Substitutions in a minibinder against RaiA

The target is the ribosome-associated translation inhibitor RaiA from Candidatus Moranbacteria bacterium.

Target sequence: MNIEFYHKNITSLGDATRAYVEEKLEALEKQTDIRDASVDIAQNKDGMFVMHVTVRAASGTEYNAEETQESVNACVDIIQDELRTQIRRDREKTRDLKRRGGRSLKKKMTIDTNARF

Starting binder: MSFEEINALWKPERERYKAAIRAYEAGEISEEEFLEYKRDYKEKKKIFLPALARAQREEARRAQ

Modelled complex:
């Protein structure tokens, strides 16, 4: 998949940190076909890292997660788990719809910030 | 407390939430139970992250 990095209020990631983030996000390809991912990383006024990740599947579905931690690696560890859960739940709903003759459940598969939980 | 001491208390809380995510994926806990873990995690983050930030700034100041 193609991964785009966007930095706010920081100069750059180190090579090891970028590679770690790429590795963790690329593992999501085991769950579904992924077209691309956008990674937004900023430091807030307290010096904590805020990471927001948007993953776009080949189906056109978007999955989003955001996390704030003391390090970028800690952020992506949580985000990976959250995105994997969203992808798996979406795939389960799709299989259920096909088995039931394709009736639509009017639940949008949108990825919101952690503020909804 | 130092940054390292505060972080030593915070890391187990982060790991507990990660374990709850995995338990939910495995069907071991309900969505309601998972959301309770997530809520608890968010509340603790509101305490620990500002404390880590204050400690980091204080230690940086003393290093100058």
């Amino acid at each position: 998949m193609n991964i785009e990095f966007y930095h706010k209020n920081i100069t750059s990631l180190g090579d090891a940190t970028r590679a770690y983030v790429e590795e963790k996000l690329e593992a999501l390809e085991k769950q579904t076909d992924i077209r691309d991912a956008s990674v937004d990383i900023a430091q807030n006024k307290d010096g904590m890292f805020v990471m927001h990740v948007t993953v776009r599947a080949a189906s056109g579905t978007e999955y989003n997660a955001e996390e704030t931690q003391e390090s970028v690696n800690a952020c992506v560890d949580i985000i990976q788990d959250e995105l994997r859960t969203q992808i798996r739940r979406d795939r389960e709903k799709t299989r259920d719809l096909k088995r039931r003759g394709g009736r639509s459940l009017k639940k949008k598969m949108t990825i919101d910030t952690n503020a909804r939980f | 407390m130092s940054f390292e001491e505060i972080n030593a208390l915070w890391k187990p809380e982060r790991e507990r939430y990660k374990a709850a995510i995995r338990a939910y994926e495995a069907g071991e806990i309900s969505e309601e139970e998972f959301l309770e873990y997530k809520r608890d995690y968010k509340e603790k983050k509101k305490i620990f992250l500002p404390a880590l930030a204050r400690a980091q700034r204080e230690e940086a100041r003393r290093a100058q």

Every structure and binding outcome here is a computed prediction, not a measurement.

We begin with K45→P + A53→V, both in the binder's second helix. K45 forms a salt bridge with target E67, and A53 rests against target D46. With these substitutions, the complex is predicted to form less readily than with the starting design, which remains the current lead. P45 has no steady partner, V53 touches target D46 and G47, and the binder shifts, bringing its K42 to target E67 and E82. Proline probably strains the helix as well as removing the charge, though valine may share the blame.

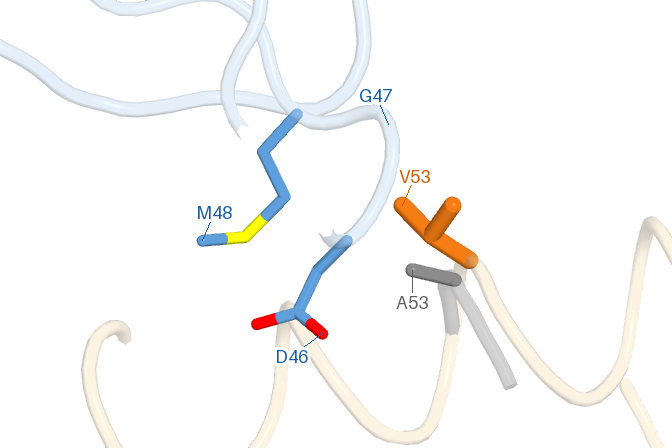
A53→V near target D46, G47 and M48, with the old binder laid onto the new pose, the old side chain gray, the new one orange and target residues blue. Dashes in these pictures mark polar contacts in a single prediction; the text counts only contacts that most of the models share.

Next comes A53→L alone, again replacing the alanine against target D46. Predicted affinity stands far below that of the current lead. The binder cannot be placed reliably, so there are no contacts to read, but I suspect this target loop leaves little room for a larger side chain.

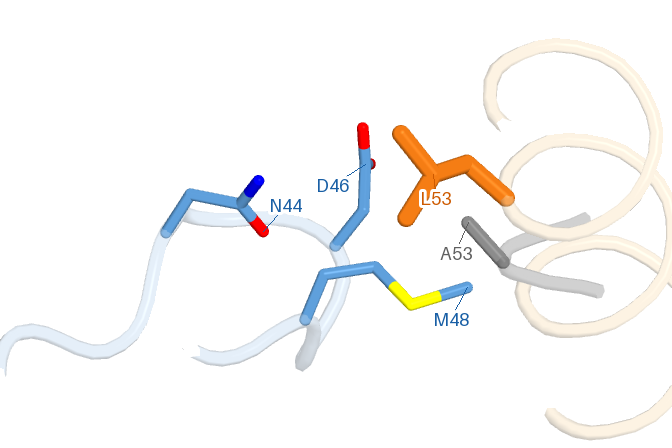
A53→L beside target N44, D46 and M48.

Round three is E25→K + K42→R. E25, in the first helix, pairs with target R84 and R88 and hydrogen-bonds to target T85, while K42 has no steady contact. The prediction flags a possible loss of affinity. No dependable binding geometry emerges. Putting a positive charge beside the arginines is the likely cause, although the substitutions are not separated.

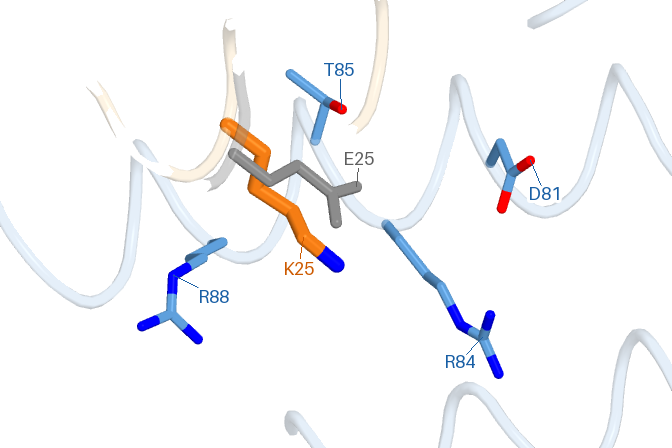
E25→K among target D81, R84, T85 and R88.

Y41→I replaces a second-helix tyrosine that hydrogen-bonds to E67 and Q69 on a target strand. Here modelled affinity drops sharply. The binder's placement is again uncertain, but isoleucine is shorter and has no hydroxyl, so it presumably cannot sustain those bonds.

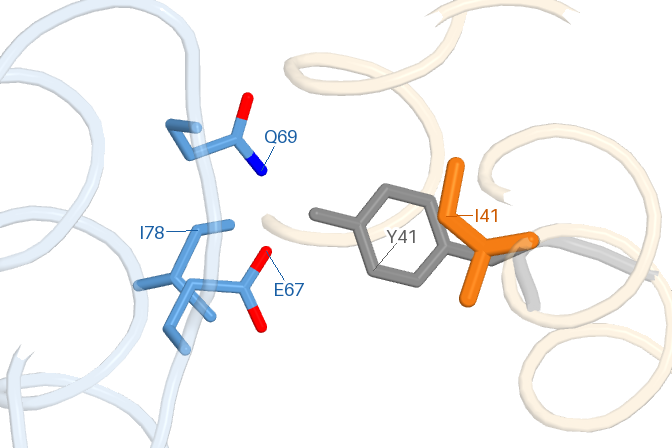
Y41→I near target E67, Q69 and I78, with the variant laid onto the earlier design's pose.

Q56→N shortens a residue late in the second helix that only grazes target D46, G47 and M48. With this change, the complex is expected to form less readily. Yet N56 lies against target D46 and bonds to its backbone, and binder K18 gains a salt bridge to target D77. The contacts do not explain the loss.

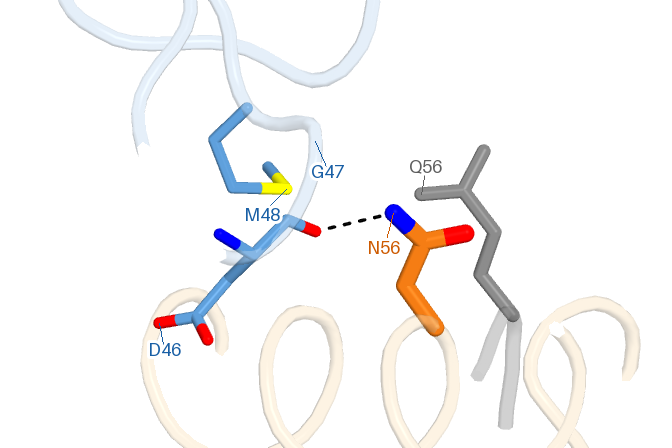
Q56→N beside target D46, G47 and M48.

Round six, N7→S + Q56→R, changes the same glutamine along with a first-helix asparagine that brushes target E70. Predicted affinity stands far above that of the current lead, and both substitutions are carried forward. S7 makes no lasting contact, whereas R56 hydrogen-bonds to the backbone of target G47 and E70 and leans on the latter. Arginine's reach across these loops is a plausible explanation, though neither change is tested alone.

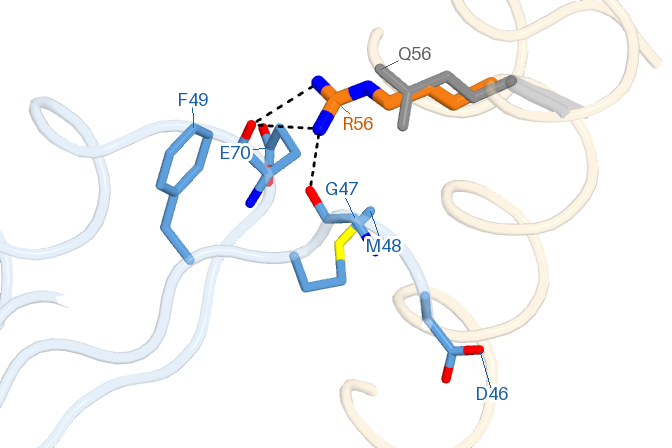
Q56→R with target D46, G47, M48, F49 and E70.

In W10→Y + E25→K, the binder gives up a tryptophan bonded to target Q69 and the glutamate held by target R84, T85 and R88. The calculation points to a possible loss of affinity. Y10 keeps the bond to Q69, but the pose shifts, and K25 lies along its old partners without salt bridges or hydrogen bonds. Both rounds containing this charge reversal lose ground, which suggests that the basic patch prefers an acid.

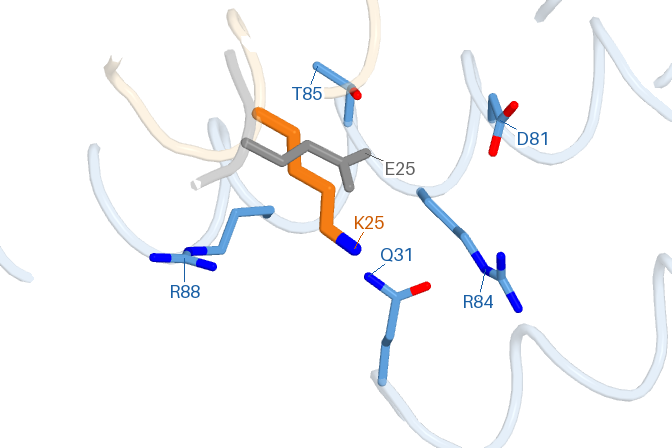
E25→K near target D81, R84, T85 and R88.

R14→K + K18→L alters neighboring turns of the first helix. Both old residues touch target I78, and R14 also hydrogen-bonds to target Q69 and pairs with target E70. Predicted affinity slips. K14 retains only the salt bridge, while L18 sits against target I78 and D81. Lysine probably cannot engage as many neighbors as arginine's broad guanidinium group, though L18 may contribute to the loss.

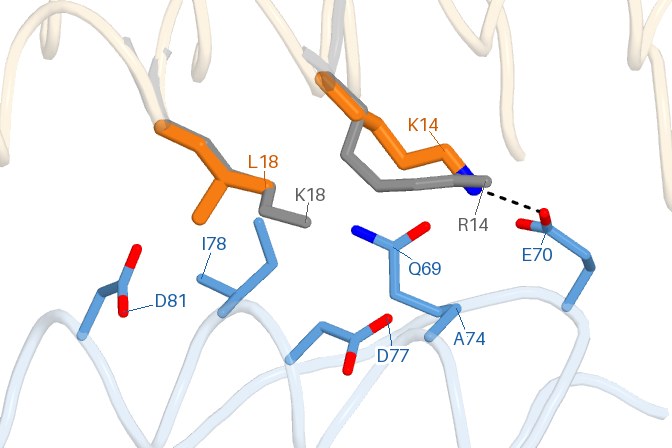
R14→K + K18→L facing target Q69, E70, I78 and D81.

R22→L + R57→L removes an arginine from each helix, paired respectively with target D81 and D46. The complex is predicted to form about as readily, and the current lead stays. L22 merely skims target R84, and L57 has no steady partner. These salt bridges seem dispensable, perhaps because water competes well for the charged groups.

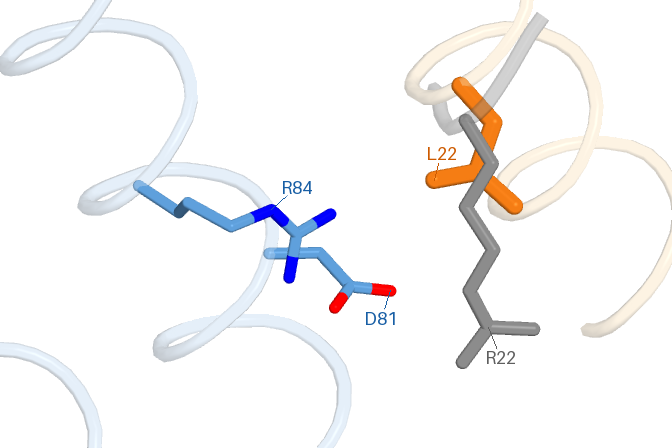
R22→L beside target D81 and R84.

Y24→W enlarges a first-helix ring that lies against target T85 and R89 and hydrogen-bonds to the latter. Computed affinity stands above that of the current lead, so W24 is kept. It touches the same residues without the hydrogen bond. The broader ring probably covers the threonine and arginine well enough to outweigh the missing hydroxyl.

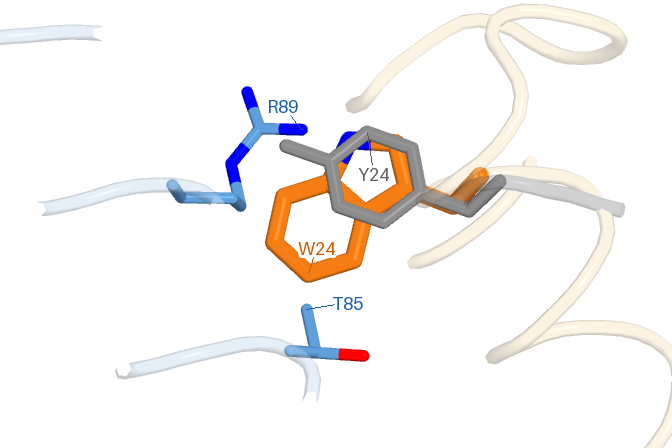
Y24→W against target T85 and R89.

One turn back, I21→M replaces a residue resting on target D81. The prediction flags a possible affinity gain, and M21 joins the current lead. It reaches target E82 as well as D81. Binder Y17 also settles against E82, and binder E31 gains a salt bridge to target R89. A flexible, unbranched side chain may let the helices fit together more closely.

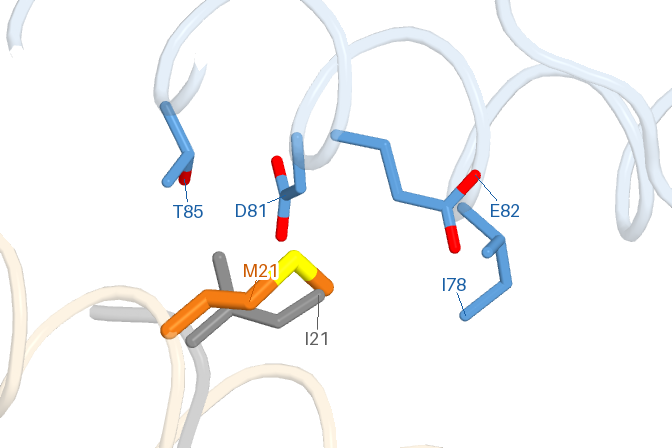
I21→M among target I78, D81, E82 and T85.

R14→F puts a ring in place of the arginine that engages target Q69, E70 and I78. Predicted affinity falls steeply. F14 still touches Q69 and I78, but its hydrogen bond and salt bridge are gone, and binder W10 loses its own bond to Q69. Together with the lysine round, this suggests that the site needs arginine's combination of charge, reach and hydrogen bonding.

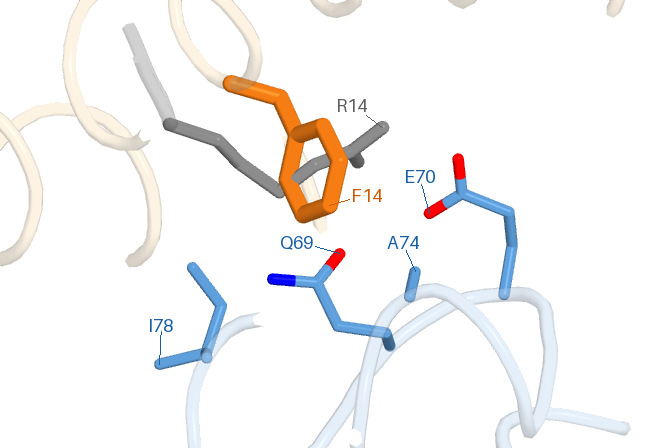
R14→F with target Q69, E70, A74 and I78.

Round thirteen is R22→F + R56→K. R22 pairs with target D81, and R56 bonds to the backbone of target G47 and E70. The complex is expected to form about as readily, and neither substitution is kept. F22 leans on target R84, while K56 holds on to G47 alone. A long, positive donor reaching that backbone may be enough at position 56, unless F22 is masking a loss.

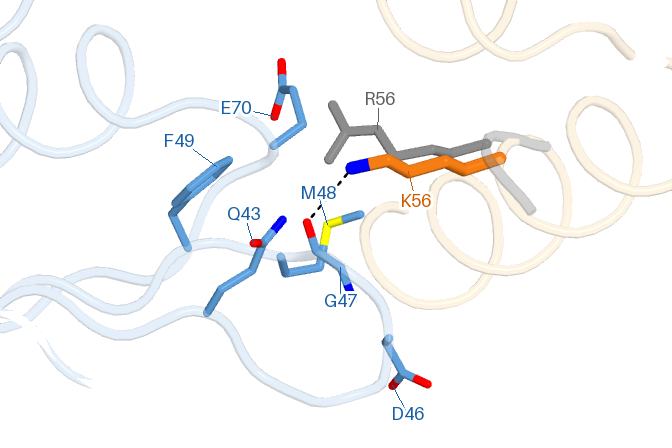
R56→K near target D46, G47, M48 and E70.

E31→L, at the start of the second helix, removes the glutamate paired with target R89. Predicted affinity stands roughly level with that of the current lead, which keeps E31. L31 touches target T113 instead. Either the salt bridge is worth little or the new packing offsets its loss.

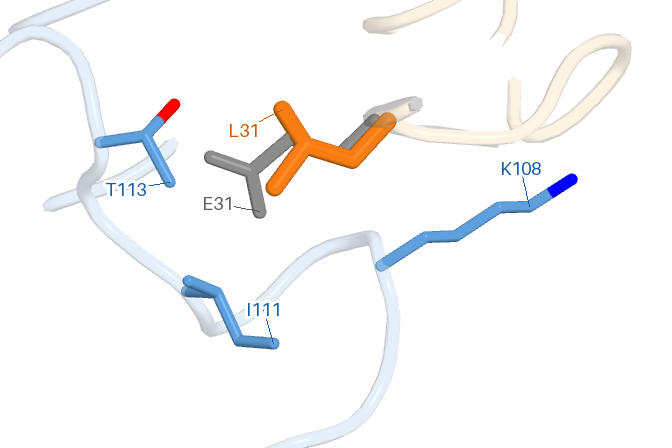
E31→L near target K108, I111 and T113, with the old binder laid onto the new pose.

L49→S shrinks a second-helix leucine that rests on target T68. The calculation signals a possible affinity loss. S49 scarcely reaches target M48 and T68, so the small polar side chain probably leaves uncovered a strand surface that leucine buries.

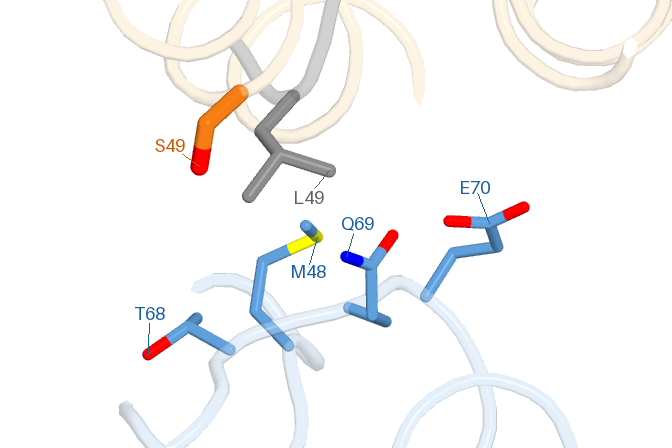
L49→S opposite target M48, T68, Q69 and E70.

K45→R exchanges the lysine paired with target E67 for another base. Modelled affinity is essentially preserved, and the current lead keeps K45. R45 makes the same salt bridge, although binder Y17 loses its packing against target E82 and binder E31 parts from target R89. Either positive side chain appears to serve.

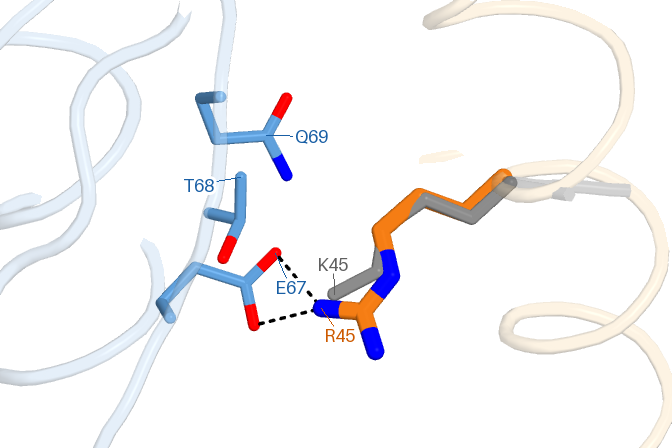
K45→R beside target E67, T68 and Q69.

Y41→F + L49→F changes the tyrosine bonded to target E67 and Q69 and the leucine on target T68. The complex is predicted to form far less readily. Binder F41 now touches target I78 and makes no hydrogen bonds, while binder F49 spreads over target M48, T68 and Q69. Given the isoleucine result, I suspect the missing hydroxyl, but extra bulk at position 49 could also hurt.

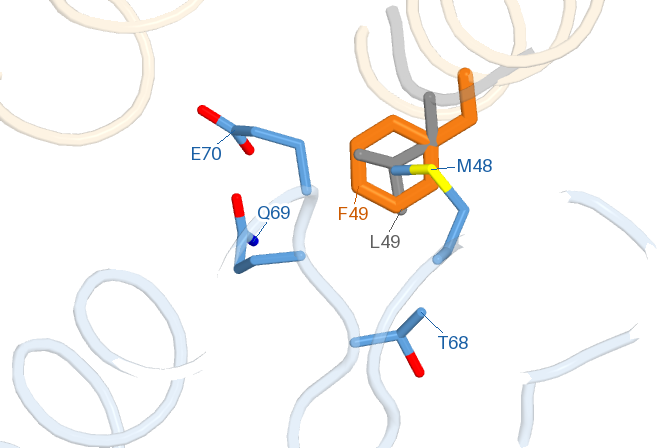
L49→F against target M48, T68, Q69 and E70.

Y41→Q offers target E67 and Q69 an amide in place of that same tyrosine. Predicted affinity stands far below that of the current lead. Q41 hardly reaches Q69, and binder R14 loses its bond to that residue too. Polarity alone seems insufficient, probably because the rigid ring is needed to carry the hydroxyl out to the strand.

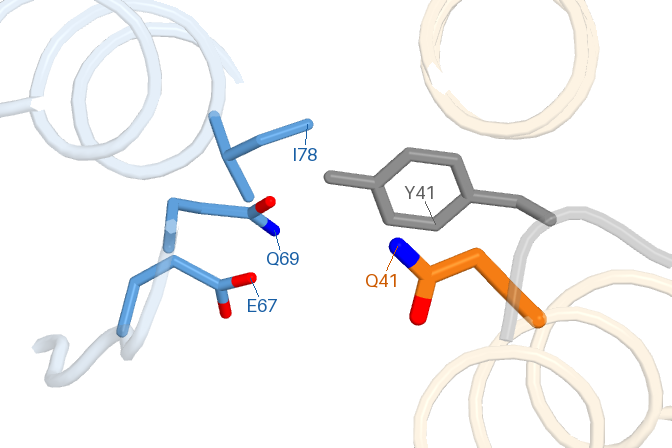
Y41→Q near target E67, Q69 and I78.

The best design overall carries N7→S + I21→M + Y24→W + Q56→R. Its interface is modelled with confidence, and it is predicted to bind far better than the starting design.

Final binder: MSFEEISALWKPERERYKAAMRAWEAGEISEEEFLEYKRDYKEKKKIFLPALARARREEARRAQ

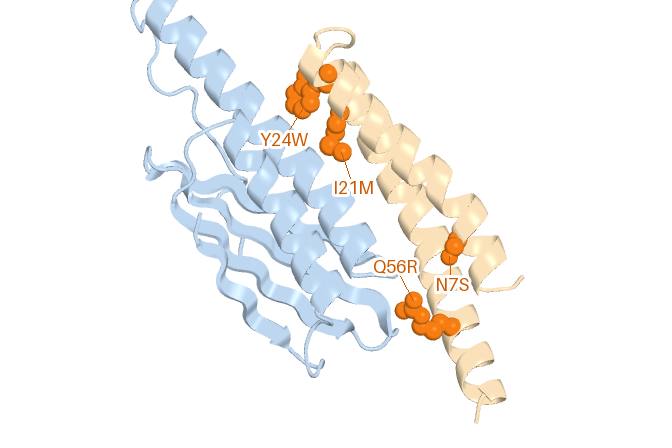
The final complex, with the target pale blue, the binder pale orange and the side chains that differ from the start as orange spheres.

Along the target's E67 to E70 stretch, the predictions favor precise polar contacts, above all from tyrosine at binder position 41 and arginine at 14. Lysine or arginine at 45 and leucine at 49 support them. Against the target helix running through D81 to R89, they favor flexible methionine at binder position 21, broad tryptophan at 24 and probably an acid at 25 to meet target R84 and R88. Near target D46 and G47, they favor a small residue at binder position 53 and, apparently, a long positive hydrogen-bond donor at 56.

The salt bridges from binder positions 22, 31 and 57 look negotiable. The predictions argue against replacing Y41 or R14, enlarging A53, or shortening the side chains at 49 and 56. On the less direct evidence of paired substitutions, they also disfavor a positive charge at 25 and a proline at 45, in the middle of the second helix.